Biochemist: The target is a PEGA domain-containing protein from a marine sediment metagenome, possibly just one domain of it, and the binder is a nanobody.

The target sequence is: MPVTTTKIVPFLEKAELSVNTTPVKGDVAIDGKRWGKAPLLGQFAAGSYEISFGAVEGYDSPGPERVTLRAGVLIGVTAEYKGAEERRLRVRYA

The starting design is: QVQLQESGGGLVQPGGSLRLSCTASESDDNILGMGWYRQISGKERELVARINLVLDTTDYSDSVKGRFTITRDNTKNTVYLQMNSLKRGDTAVYYCNAYRWTGNGLEEIWGQGTQVTVSS

How does it sit?

Structural biologist: No assay stands behind any of this; every structure and every effect on binding is a model's prediction. Numbering runs sequentially along each chain, without an antibody scheme. The nanobody lies mostly against the target's strands. In CDR3, W101 covers target S18, V19, N20, G76 and V77, while Y99 and L106 meet target L74 and E108 pairs with target K7. CDR2 reaches target E16, L41 and Q43, CDR1 touches P39, and the framework meets F11.

Biochemist: The first trial is L106S, replacing the CDR3 leucine that rests on target L74. Is binding better after that, or not?

Structural biologist: Not. It's predicted to be far worse, and the variant has no reliable placement on the target. Serine is short and polar, so it probably cannot cover L74 as leucine does. The start remains our working design.

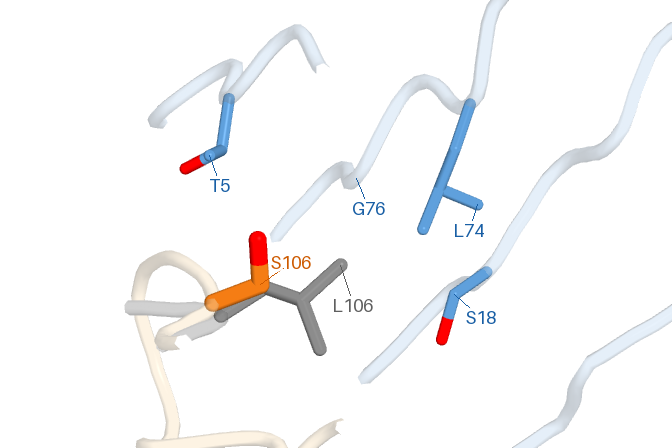
L106S overlaid on the earlier pose near target S18, L74 and G76, with the old side chain gray, the new one orange and target residues blue. The close-ups each come from a single predicted structure, whose polar contacts are dashed; the text counts only contacts that most of the models share.

Biochemist: Binder L32, in CDR1, leans on target P39. Would dropping L32S from the panel mean missing a better binder?

Structural biologist: No, drop it; predicted binding declines, and the pose becomes uncertain. Proline's ring is a nonpolar surface that serine is probably too small to shield.

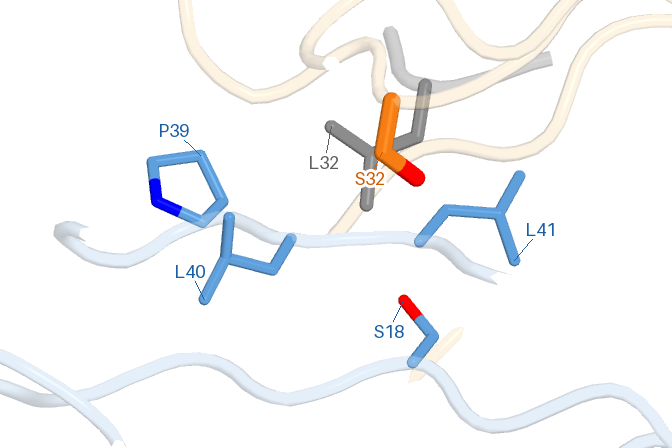
L32S beside target P39, L40 and L41.

Biochemist: And after L32I, at that same contact with P39, how well does it bind?

Structural biologist: Probably about as well as before, by prediction. Isoleucine meets target L41 instead, and binder E108 loses its salt bridge to K7. Another large aliphatic side chain seems acceptable here, but the working design keeps leucine.

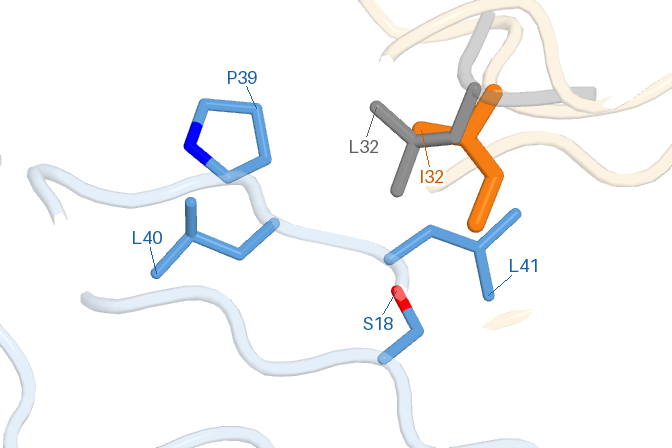
L32I with target P39, L40 and L41.

Biochemist: Binder R50, in CDR2, forms a salt bridge with target E16. Is the R50H variant predicted to be the better binder?

Structural biologist: No, predicted worse, with no dependable pose. Histidine is shorter and mostly neutral, so it likely fails to replace the charge pair.

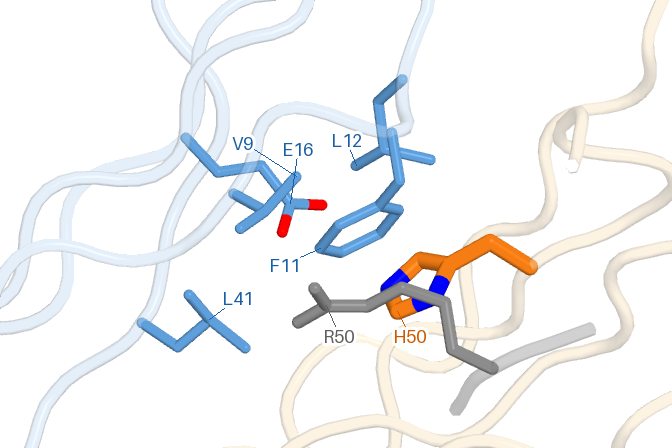
R50H near target F11, E16 and L41.

Biochemist: Binder D59, also in CDR2, hydrogen-bonds to target Q43 but sits near the like charge of E16. True or false: with D59Q, it no longer binds as well as the working design.

Structural biologist: True, it's expected to bind less well, and its placement is unclear. Removing the charge might have eased repulsion, but the longer glutamine may fit the bond to Q43 poorly.

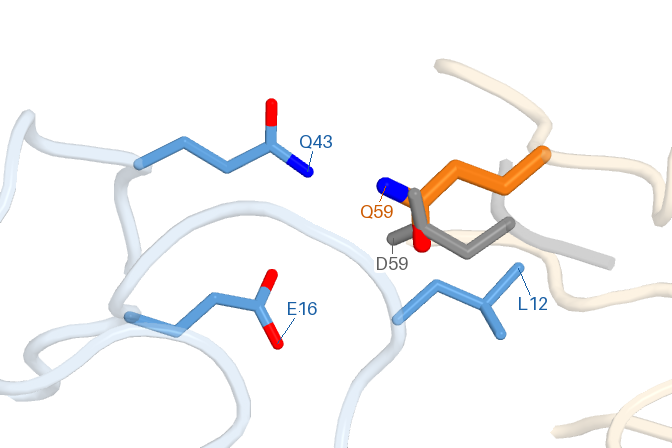
D59Q beside target E16 and Q43.

Biochemist: Binder Y99, in CDR3, lies against target K7 and L74. How does Y99H affect the thermodynamic favourability of binding?

Structural biologist: It goes down sharply in the prediction, and no convincing complex emerges. Histidine keeps a ring but is more polar, which probably suits the greasy surface of L74 badly.

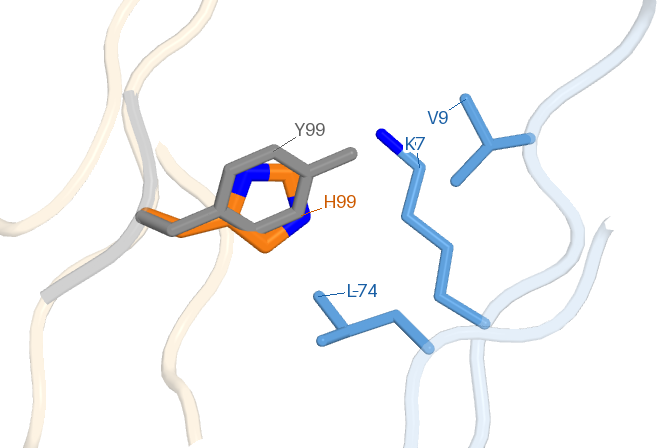
Y99H overlaid on the earlier pose near target K7, V9 and L74.

Biochemist: Binder G33, in CDR1, has no consistent contact with the target. Is binding better after G33A, or not?

Structural biologist: Better, yes, as modelled, and it becomes the working design. The new methyl only grazes target L41, but the pose shifts. Binder Y37 now meets F11, L106 adds T6 and I8, and E108 leaves K7. Alanine restricts the backbone more than glycine, so the gain may come from how the binder seats itself.

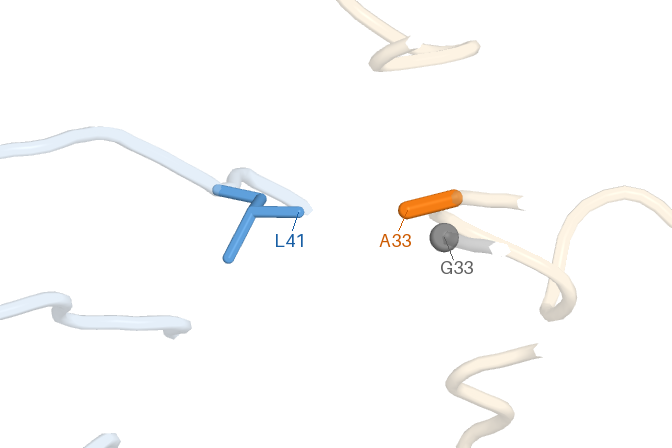
G33A next to target L41.

Biochemist: Binder E108, in CDR3, now rests against target I8. I'm tempted to skip E108R. Would I miss a better binder?

Structural biologist: No, skip it; computed binding falls steeply, leaving no trustworthy pose. The contact with I8 doesn't explain that. A positive charge near target K7 might be unwelcome, though the salt bridge was already gone.

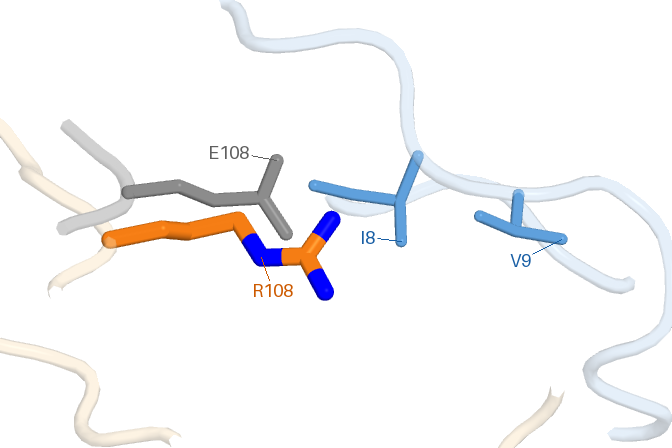
E108R near target I8 and V9.

Biochemist: Binder L106 now touches target T6, I8 and L74. How well does it bind after L106G?

Structural biologist: Far less well than before, the prediction says, and it finds no settled position. As with serine, the nonpolar cover is presumably lost, and glycine may also loosen the loop.

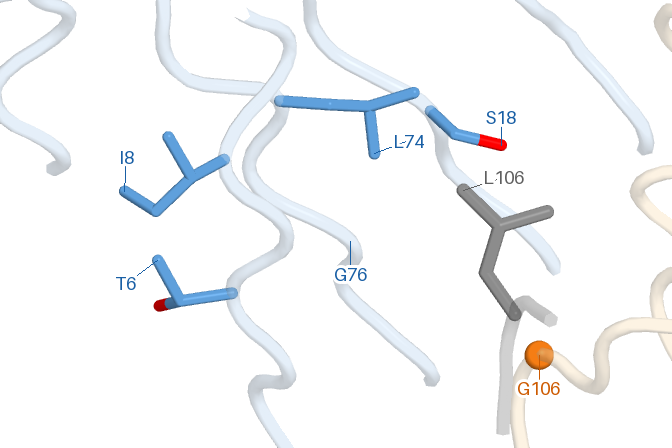
L106G with target T6, I8 and L74.

Biochemist: Binder N52, in CDR2, hydrogen-bonds to the backbone of target L41. Is N52K predicted to be the better binder?

Structural biologist: No, predicted far worse, with the pose unresolved. A backbone hydrogen bond needs the right distance and angle. Lysine probably overshoots, and brings a charge beside a leucine.

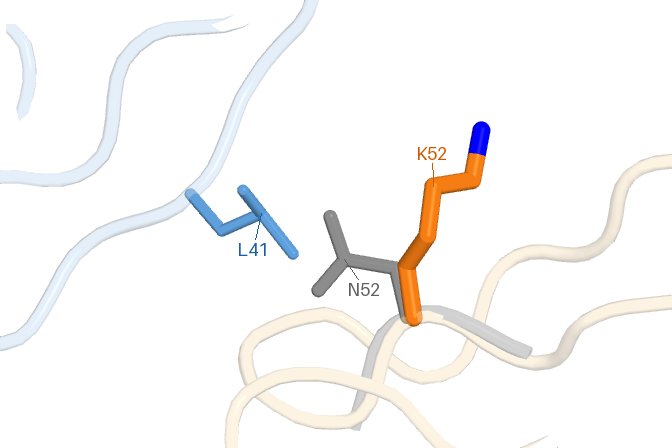
N52K overlaid on the earlier pose at target L41.

Biochemist: Back to binder L106, on target T6, I8 and L74. True or false: with L106F, it no longer binds as well as the working design.

Structural biologist: False; it's predicted to bind about as well. The pose shifts, and the ring lands on target S18, V19, N20 and G76. Binder E108 regains its salt bridge to K7, while L32 loses L41, Y37 loses F11 and V54 loses L40. Unlike serine or glycine, a bulky hydrophobe seems able to find compensating contacts. Leucine stays.

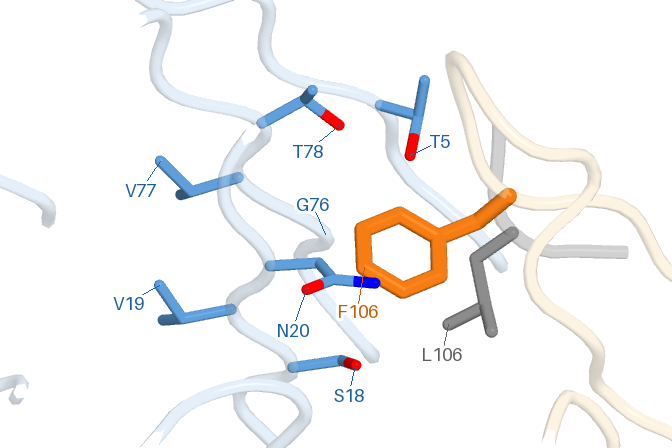
L106F with target S18, V19, N20 and G76.

Biochemist: R50L puts leucine in place of the binder arginine paired with target E16. What happens to the favourability of binding?

Structural biologist: It's computed to go down a long way, and the complex is poorly defined. Leucine offers a carboxylate neither charge nor hydrogen bonds, so E16 would likely lack a partner.

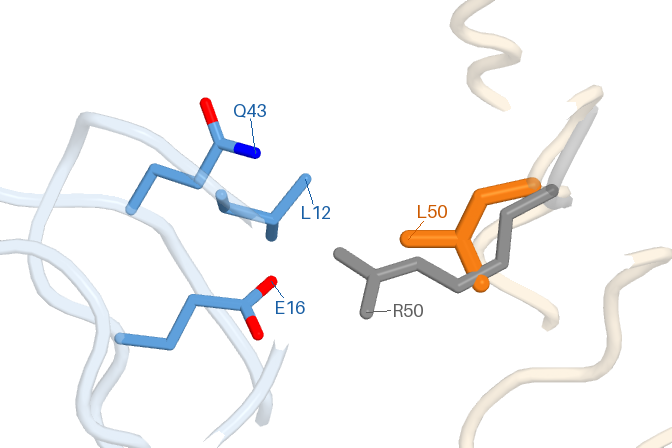
R50L overlaid on the earlier pose near target L12, E16 and Q43.

Biochemist: R50N replaces that same partner of E16 with a polar amide. Is binding better, or not?

Structural biologist: Not. It's modelled as far worse, again without a secure pose. Taken with histidine and leucine, that suggests the position needs arginine's reach and positive charge, and polarity alone falls short.

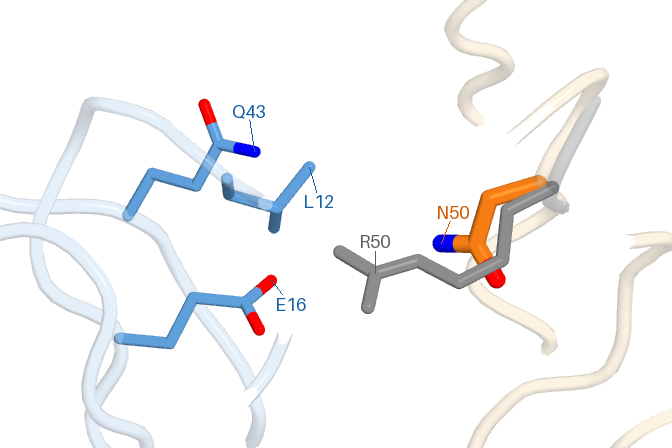
R50N overlaid on the earlier pose beside target L12, E16 and Q43.

Biochemist: Binder T102, in CDR3, makes no steady contact. If I leave out T102E, do I miss a better binder?

Structural biologist: No, predicted binding is about the same, and the glutamate finds no lasting partner either. Binder N104 gains a backbone hydrogen bond and contact with target T78, and L106 trades T6 for T5, while Y37 loses F11 and V54 loses L40. Those shifts appear to cancel, and threonine stays.

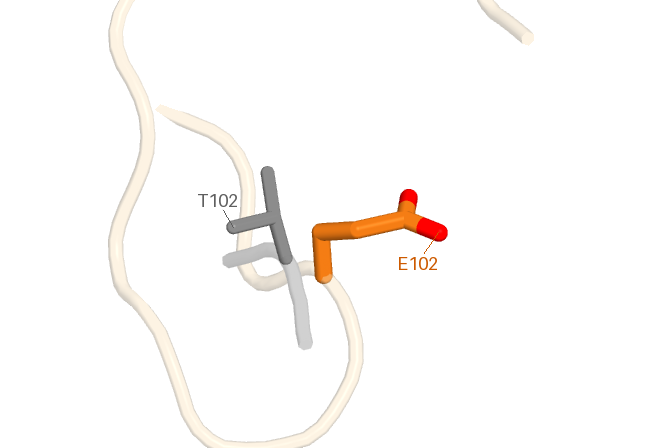
T102E, with no target residue close enough to be drawn.

Biochemist: Binder Y99 now sits against target I8 and L74. After Y99L, how well does it bind?

Structural biologist: Far better than before, according to the prediction, so it joins G33A in the working design. Leucine touches both target L41 and L74. Binder R50 gains contact with F11, while V54 loses L40 and L106 loses T6. Given the histidine result, I infer that this spot favors a fully nonpolar side chain that fits between the target's leucines.

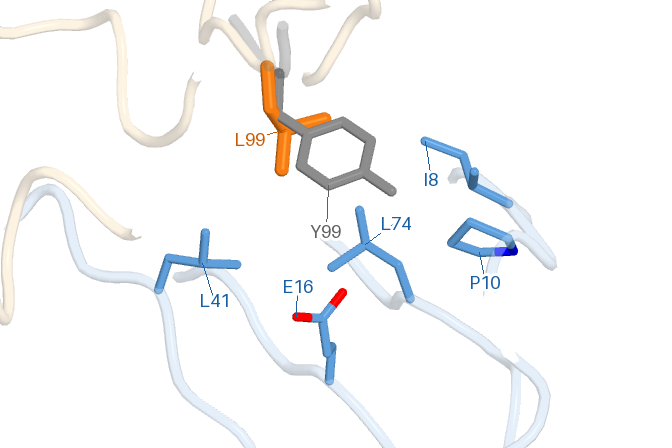
Y99L among target I8, L41 and L74.

Biochemist: Binder L55, in CDR2, only brushes target L41. Is L55F predicted to be the better binder?

Structural biologist: Yes, predicted better, and it's carried forward. Phenylalanine lies against target W35 and L40, and binder V54 recovers L40, though R50 loses F11. The broader ring probably covers a hydrophobic patch that leucine left unused.

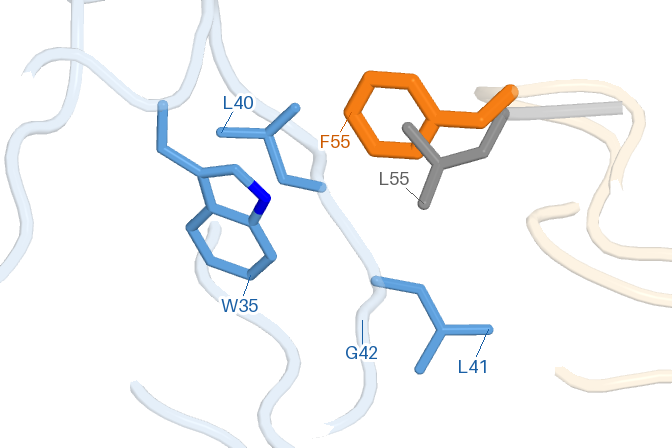
L55F with target W35, L40 and L41.

Biochemist: In this background, binder L32 contacts both target P39 and L41. True or false: with L32S, it no longer binds as well as the working design.

Structural biologist: True, it's predicted to bind far less well, with no clear placement. The gains elsewhere don't make this leucine dispensable. The penalty is larger than before, perhaps because L32 now covers L41 too.

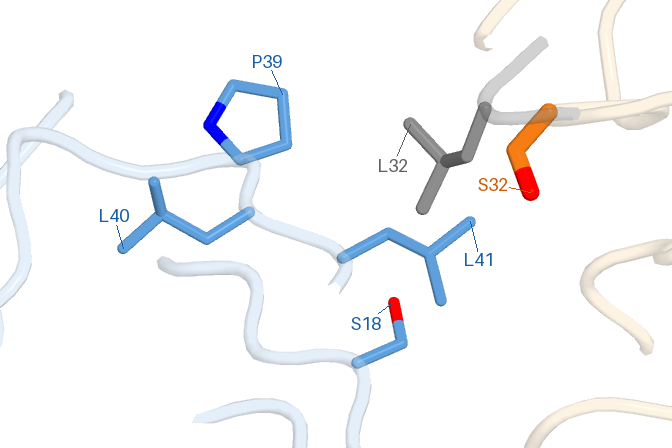
L32S in the working design, near target P39, L40 and L41.

Biochemist: Which design comes out best overall?

Structural biologist: The one carrying G33A, L55F and Y99L. It's predicted to bind far better than the start, and its interface is modelled with confidence.

Its sequence is: QVQLQESGGGLVQPGGSLRLSCTASESDDNILAMGWYRQISGKERELVARINLVFDTTDYSDSVKGRFTITRDNTKNTVYLQMNSLKRGDTAVYYCNALRWTGNGLEEIWGQGTQVTVSS

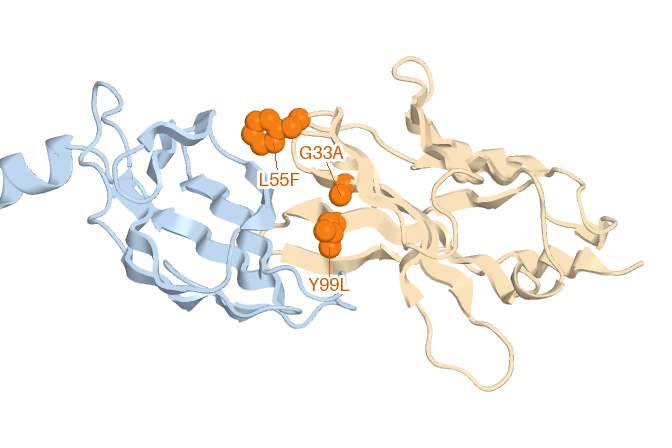
The final complex, with the target pale blue, the binder pale orange and side chains that differ from the start as orange spheres.

Biochemist: So what does this target want from a binder?

Structural biologist: The predictions favor nonpolar cover around target L41 and L74. That means leucine at binder 99 to touch both, leucine or isoleucine at 32 by P39 and L41, and a large hydrophobe at 106, where leucine meets L74. They also favor phenylalanine at 55 against W35 and L40, and alanine over glycine at 33.

Among polar contacts, they favor keeping binder R50 for target E16, N52 for the L41 backbone and D59 for Q43. In the final model, binder W101 hydrogen-bonds to S18 and spreads over the neighbouring strands, D29 pairs with K25, L47 meets F11 and V54 meets L40, though no trial tests those positions.

The predictions argue against serine at binder 32, serine or glycine at 106, and histidine at 99. They also disfavor shorter, neutral replacements for R50, lysine at 52, glutamine at 59 and arginine at 108.